Q: The target is a response regulator receiver protein from Hyphomonadaceae: MKVLWVEDHPKASEMLLAAGVAATRQRLPVDLVLAGSLLEAEKKLRLERFDLVMLDLRLPDSMDEDTTVTRVASMGDFRLAVVSASDKRQSMVDFLCKVGCNCAPKAIAKEDLAMNEFSRYPDKFYDFLLEVMGGTGAKGAVA

The starting design is a 65-residue minibinder: MSELRRMFAGMSEDNREILRRKGFKDVDGVTVEDFDELIRDLEREGLRHNARVFRFYRRVTRALA

The predicted pose of the binder on its target:
């Protein structure tokens, strides 16, 4: 599974990098690529194929949220998951899901991420990514 | 249509220029068949990342039909 995680905050990027290294050392089948801006993300999306894009909307060069989501969603067939500081605004995510685009149905609230634990428990990091991909039958699904 | 217009705001300038060269100001009024032709032409020219973007817009247009 090849993952692009778009995140500009230095501490979060450092924790994600450590998580990717730890996952590789345990031979978990995840290849994590980071991008610190929308421009960098676009460059990588043109050059590489990804299975999952984790998109934090707080970027130094982001547009409004709907526009930023649309820009990234249009660049490939990958699963798109939005990471947001707030779960109030999900209208573009809801629309993309409704029209059959490969979009995780809910934005992930950044405060709900256990980034500080991903490097200590890289198998949990991998399980989290699988859950976002929708392949594991996520515990948050209403049954 | 307003959802398509909002989505057009996310299109990069190079892809907007491609649409403009085909006679369209934006994605409004572009049919699935128009997208099919455009995608085919872009693929023949080796512009695969551009074609991928227009497959996204075609998918949305098809879903709204």
């Amino acid at each position: 599974m090849k993952v692009l995680w778009v995140e500009d905050h230095p501490k979060a990027s450092e924790m994600l990098l450590a998580a990717g290294v730890a996952a590789t050392r345990q031979r978990l089948p995840v290849d994590l690529v980071l991008a610190g801006s929308l421009l960098e993300a676009e460059k990588k999306l043109r050059l590489e194929r990804f299975d999952l894009v984790m998109l934090d909307l707080r970027l130094p060069d982001s547009m409004d949220e709907d526009t930023t989501v649309t820009r990234v969603a249009s660049m490939g067939d990958f699963r798109l998951a939005v990471v947001s500081a707030s779960d109030k605004r999900q209208s573009m995510v809801d629309f993309l899901c409704k029209v059959g685009c490969n979009c995780a149905p809910k934005a992930i609230a950044k405060e709900d991420l256990a980034m500080n634990e991903f490097s200590r428990y890289p198998d949990k990091f991998y399980d989290f990514l699988l859950e976002v991909m929708g392949g594991t039958g996520a515990k948050g699904a209403v049954a | 249509m307003s959802e398509l217009r909002r989505m057009f705001a996310g299109m990069s300038e190079d892809n907007r220029e491609i649409l403009r060269r085909k006679g369209f100001k934006d994605v409004d009024g572009v049919t699935v068949e128009d997208f099919d032709e455009l995608i085919r032409d872009l693929e023949r020219e080796g512009l695969r990342h551009n074609a991928r973007v227009f497959r996204f817009y075609r998918r949305v247009t098809r879903a709204l039909a």

Where do they meet?

A: The target offers one helical stretch around T70, A73 and S74, another carrying hydrophobic F95, L96 and V99, and nearby charges such as R46, D64, D66 and D77. The binder faces them with helices 1 and 4. Every structure and outcome here is a computed view of the interface, not a laboratory measurement. Each step mutates the working design, meaning the best binder so far, and is compared with it.

Q: What do Y57->T and R59->Y do to the interaction?

A: They are predicted to loosen it greatly. In helix 4, R59 forms a salt bridge with target D77, while Y57 grazes target T70 and S74. The variant has no reliable placement, and neither mutation can be blamed alone.

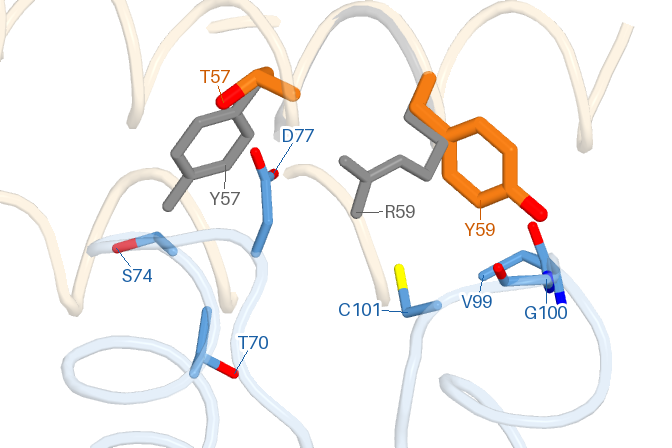
Y57->T and R59->Y overlaid on the earlier pose near target T70, S74 and D77, with old side chains gray, new ones orange and target residues blue. In every panel, a dashed line is a polar contact in that particular model; the text follows the consensus of the predictions, so the two can differ.

Q: Which way does affinity move with A9->S and L64->W?

A: Sharply downward, in the prediction. A9 in helix 1 only brushes target T67, and L64 in helix 4 rests on target F95. No convincing complex emerges afterward. Tryptophan may be too bulky, but its effect isn't isolated.

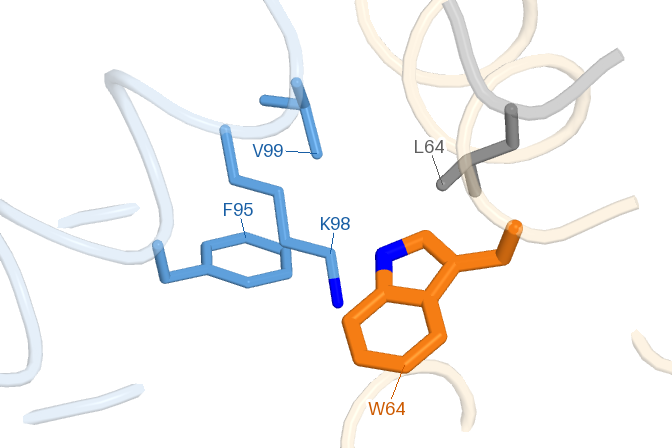
L64->W beside target F95, K98 and V99.

Q: Does the M7->K variant bind less well than the working design?

A: Yes, predicted binding is far weaker. M7 in helix 1 lies against target T70, M92 and F95, and the lysine variant finds no dependable pose. In this arrangement, a charge probably suits those largely nonpolar surroundings poorly.

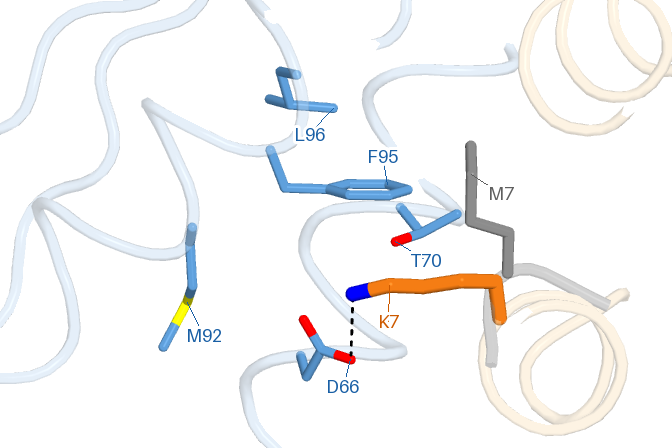
M7->K near target T70, M92 and F95.

Q: Could F56->L cost the binder some grip?

A: Yes, the modelled grip loosens greatly. F56 in helix 4 nestles among target T70, A73, S74, L96 and C101, spanning both helical stretches. With leucine the placement becomes uncertain, suggesting that a smaller hydrophobic group cannot replace the ring.

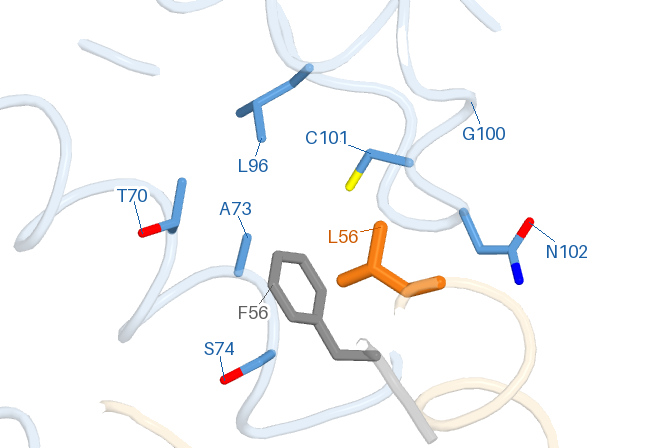
F56->L among target T70, A73, S74, L96 and C101.

Q: Tell me if A63->V compromises binding.

A: It doesn't; it strengthens predicted binding and joins the working design. In helix 4, alanine touches only target V99, whereas valine also reaches F95 and K98, plausibly covering more nonpolar surface.

Contacts shift elsewhere too. Binder R6 gains a salt bridge to target D64 and contact with T67. Binder E3 leaves target F95 and sits near the like-charged D66, binder M7 loses target M92, and binder R59 loses its bridge to target D77.

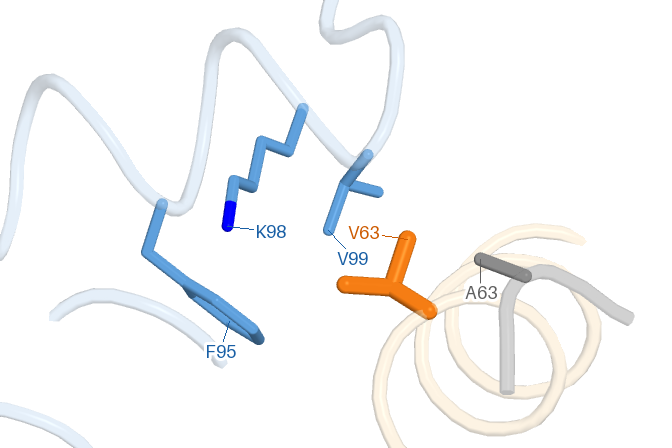
A63->V beside target F95, K98 and V99, with the old binder overlaid on the new pose.

Q: Say what M7->K with H49->L does to the interaction.

A: The computed interaction loosens greatly. K7 bridges to target D66 and keeps F95, but gives up methionine's contacts with target T67 and T70. H49 in helix 4 leans on target R46 and hydrogen-bonds to its backbone, while leucine makes no lasting contact. Binder R6 and R52 also lose target T67 and M75 respectively, though binder R59 gains target V99.

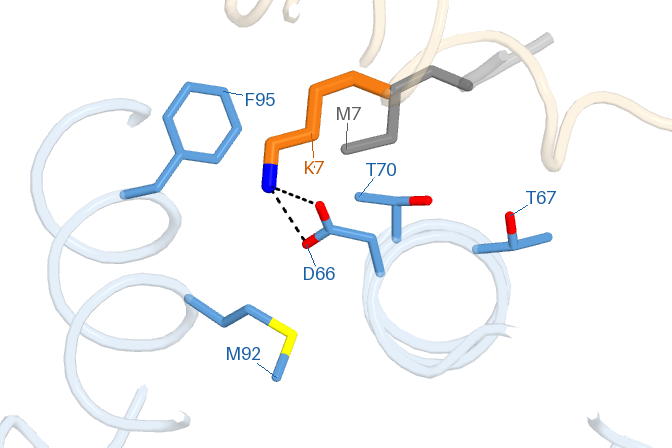
M7->K near target D66, T67, T70 and F95.

Q: Where does affinity go with R6->S?

A: Steeply downward, by prediction. From helix 1, R6 pairs with both target D64 and D66 and lies against T67. Serine is short and uncharged, and the variant cannot be placed reliably, so that charge pairing probably matters.

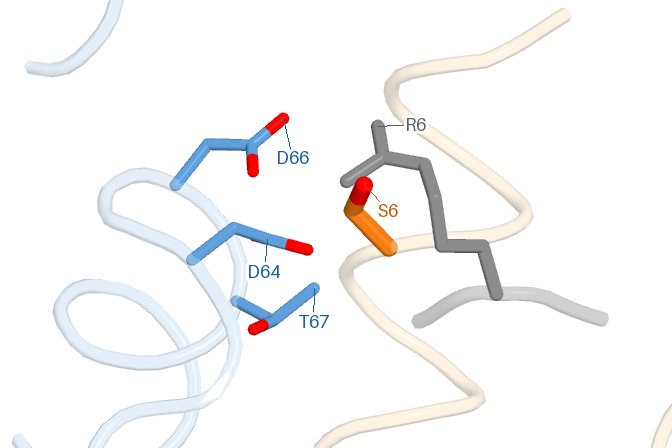
R6->S overlaid on the earlier pose near target D64, D66 and T67.

Q: Does the variant with V30->I and T61->H bind less well?

A: No, it is predicted to bind better, and both mutations enter the working design. Binder position 30 is in a loop and 61 is in helix 4. Neither touches the target consistently before or after, so the contacts don't explain the gain.

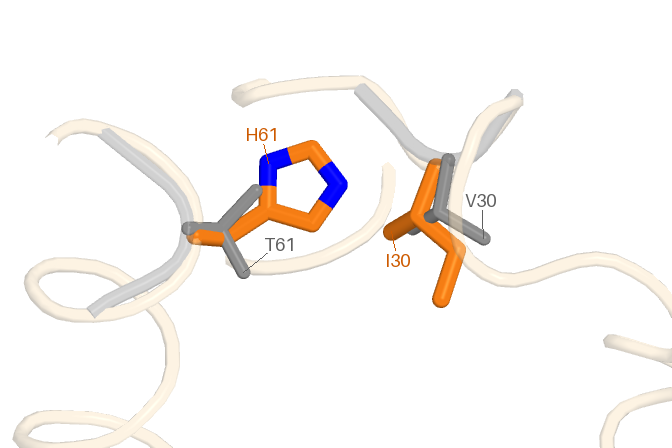
V30->I and T61->H, with no target residue close enough to draw.

Q: Could R6->A with F56->D cost some grip?

A: Yes, the expected grip is far looser, with no trustworthy pose. Alanine cannot make R6's bridges to target D64 and D66. Aspartate puts a charge where the ring meets target A73, V99 and their neighbors. Either could be responsible.

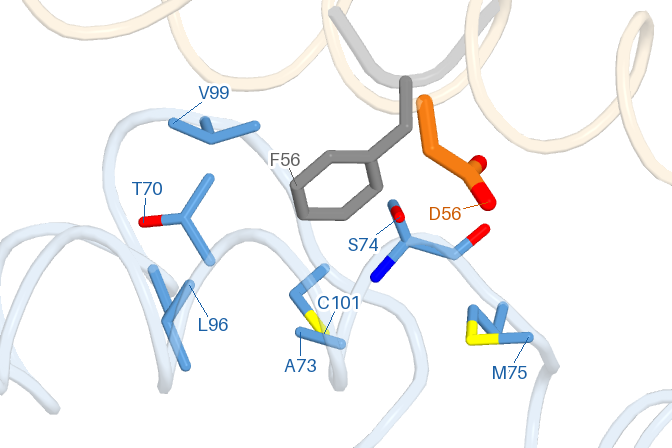
F56->D overlaid on the earlier pose among target T70, A73, S74 and V99.

Q: Does M7->K alone compromise binding in the current working design?

A: No, predicted binding stays about the same, and methionine is retained. M7 contacts target D66, T67, T70 and F95. Lysine still lies against T70 and F95, adding a hydrogen bond to T70 and a salt bridge to D66, while binder F56 loses target T70.

Those polar partners may compensate for the charge. Since this mutation fares badly in the starting design, its effect seems to depend on the surrounding binder.

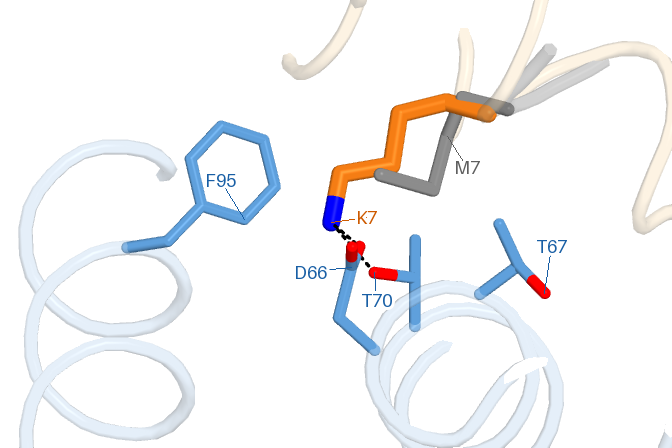
M7->K beside target D66, T67, T70 and F95.

Q: What do Y57->T and R59->W do to the interaction?

A: They loosen it severely in the prediction, leaving the pose unresolved. Y57 now rests on target T70 and S74 and hydrogen-bonds to the backbone of R71. Binder R59 touches target V99 and hydrogen-bonds to its backbone. Threonine probably lacks tyrosine's reach, but both steps containing it also change position 59.

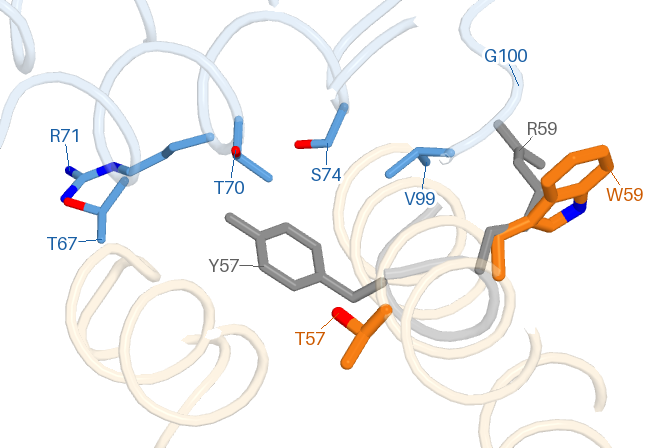
Y57->T and R59->W overlaid on the earlier pose near target T70, R71, S74 and V99.

Q: Which direction does affinity take with R59->A and L64->F?

A: Far downward, as modelled. A59 loses the backbone hydrogen bond to target V99 and hardly reaches that residue. F64 meets target F95 as leucine does, and binder Y57 loses its bond to target R71. The missing hydrogen bonds may explain the drop, though the larger ring could contribute.

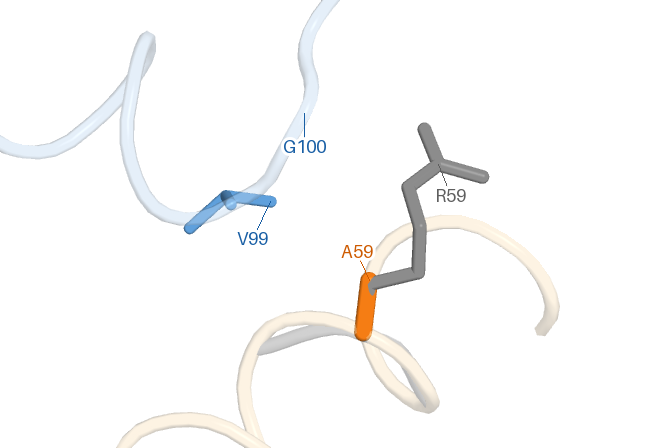
R59->A beside target V99 and G100.

Q: With S12->Q and F56->D, does the binder hold less well?

A: Yes, much less well by prediction, and no clear pose emerges. Loop residue S12 only skims target E42 and R71. Swapping the well-packed F56 ring for a charge is the likelier cause, though the pairing leaves that unproven.

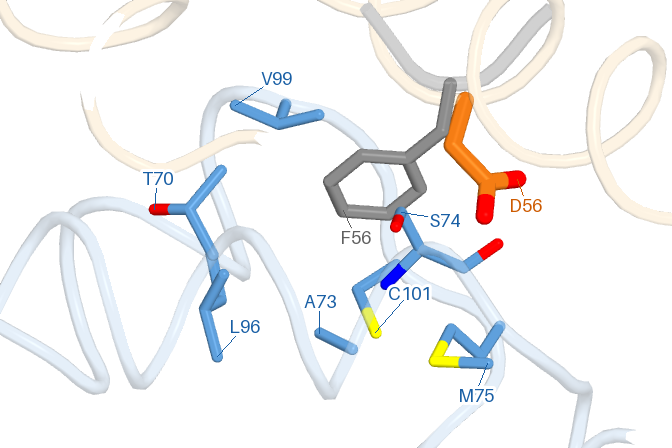
F56->D overlaid on the earlier pose near target A73, S74, V99 and C101.

Q: Could R62->Y cost any grip?

A: No, the computed grip stays about as before, and the working design keeps arginine. Neither side chain at this helix 4 position engages the target steadily, which fits the result.

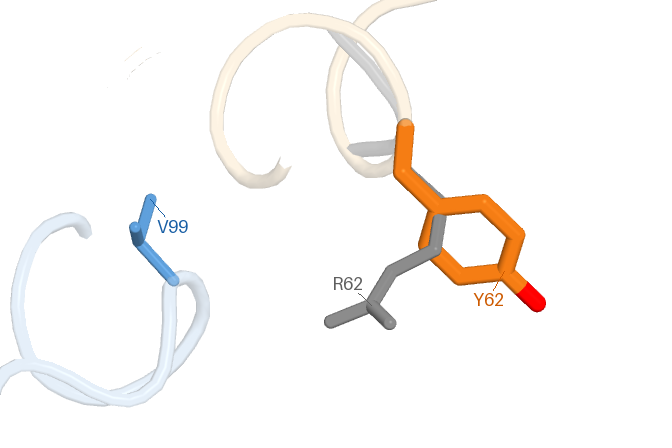
R62->Y near target V99.

Q: Tell me if F56->H compromises binding.

A: Yes, predicted binding is badly compromised, with no reliable placement. Phenylalanine sits against target T70, A73, S74, V99 and C101. Histidine is aromatic but smaller and more polar, so a ring alone seems insufficient.

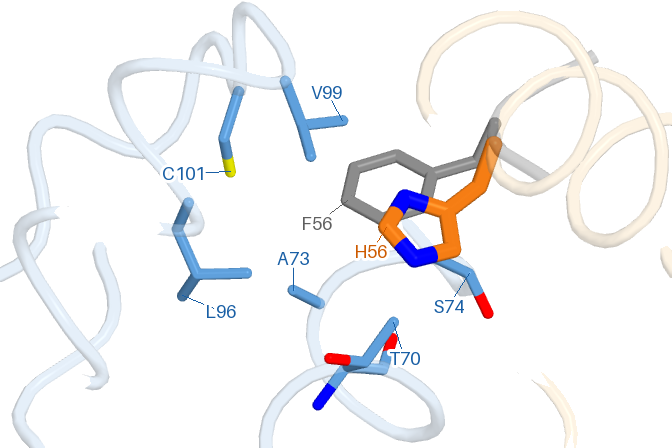
F56->H overlaid on the earlier pose among target T70, A73, S74, V99 and C101.

Q: Say what V60->I and V63->W do to the interaction.

A: They loosen the modelled interaction, plainly but not drastically. In helix 4, I60 adds target T70 and F95 to valine's contact with V99, and W63 keeps target F95, K98 and V99. Binder F56 gains target L96, yet binder Y57 and R59 lose their hydrogen bonds to the target backbone. The added bulk may nudge the helix out of position.

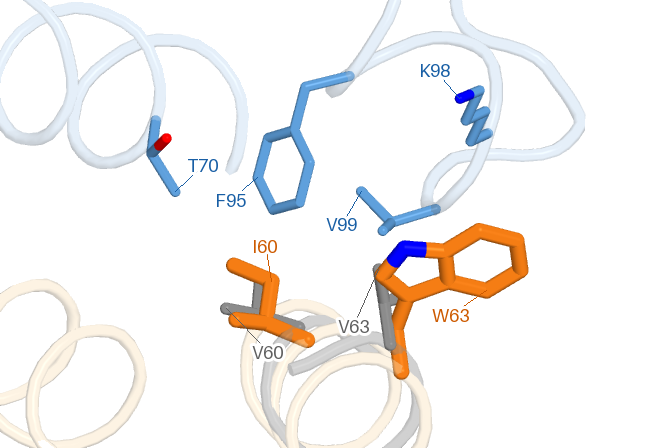
V60->I and V63->W near target T70, F95, K98 and V99.

Q: How does affinity move with M11->E and V60->N?

A: It is predicted to fall steeply, and the pose becomes uncertain. Loop residue M11 brushes target R71, and V60 rests on target V99. Polar asparagine may suit that hydrophobic neighbor poorly, but the glutamate's share is unknown.

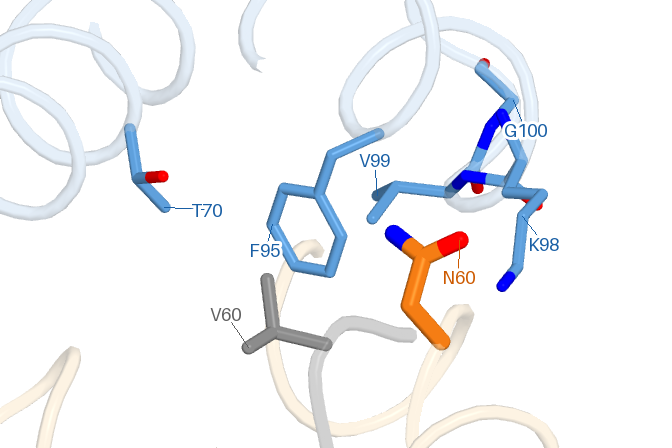
V60->N overlaid on the earlier pose near target T70, F95 and V99.

Q: Does the variant with G10->D and F56->M bind less well?

A: Yes, far less well in the prediction, with no dependable pose. G10 in helix 1 makes a backbone hydrogen bond to target R71, and a side chain there might crowd the approach. Flexible methionine may also fill F56's space poorly. The effects can't be separated.

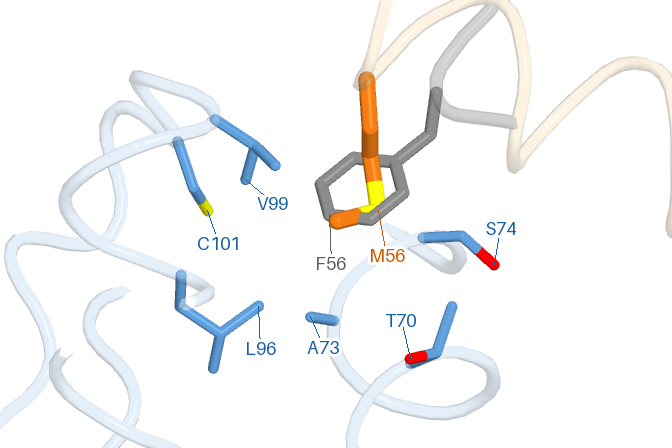
F56->M among target T70, A73, S74, V99 and C101.

Q: Could R6->Y with V63->W cost some grip?

A: Yes, the predicted grip loosens greatly, leaving no convincing complex. Tyrosine cannot reproduce R6's salt bridges to target D64 and D66, and tryptophan may crowd target F95, K98 and V99, where valine fits. Both could contribute.

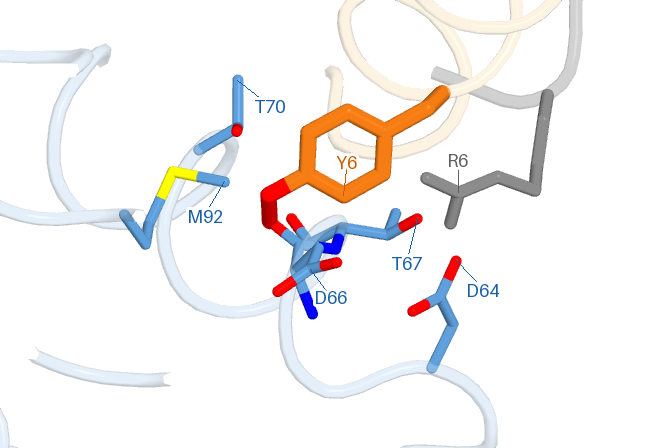
R6->Y near target D64, D66 and T67.

Q: Which design comes out best overall?

A: The one carrying V30->I, T61->H and A63->V. It is predicted to bind far better than the start, with a confidently modelled interface: MSELRRMFAGMSEDNREILRRKGFKDVDGITVEDFDELIRDLEREGLRHNARVFRFYRRVHRVLA

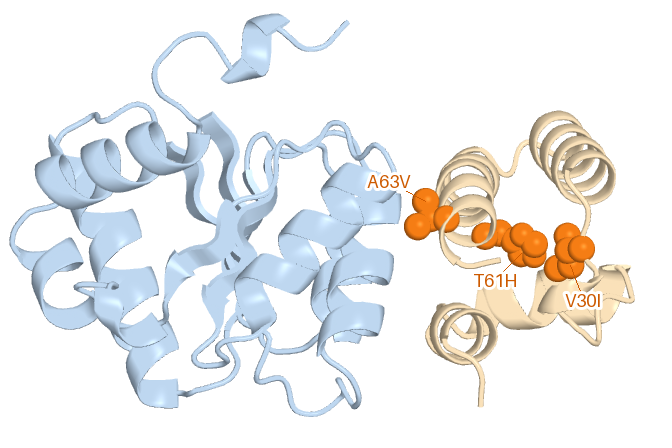
The final complex, with the target pale blue, the binder pale orange and the side chains changed by V30->I, T61->H and A63->V as orange spheres.

Q: What does this target want from a binder?

A: The predictions favor phenylalanine at binder position 56, between the target's helical stretches, and arginine at 6, facing target D64 and D66. Over target F95 and V99, they favor moderately sized hydrophobic residues: valine at 63 and, on evidence from paired mutations only, valine at 60 and leucine at 64. With the same caveat, they favor keeping binder G10, Y57 and R59 for their hydrogen bonds, and H49 against target R46. Methionine is the safer choice at 7, where lysine depends on context. Binder I30 and H61 help as a pair, for reasons the contacts don't reveal.

The predictions disfavor smaller or polar replacements at 56, losing the positive charge at 6, and extra bulk at 60 and 63 together, which adds contacts but comes with lost hydrogen bonds.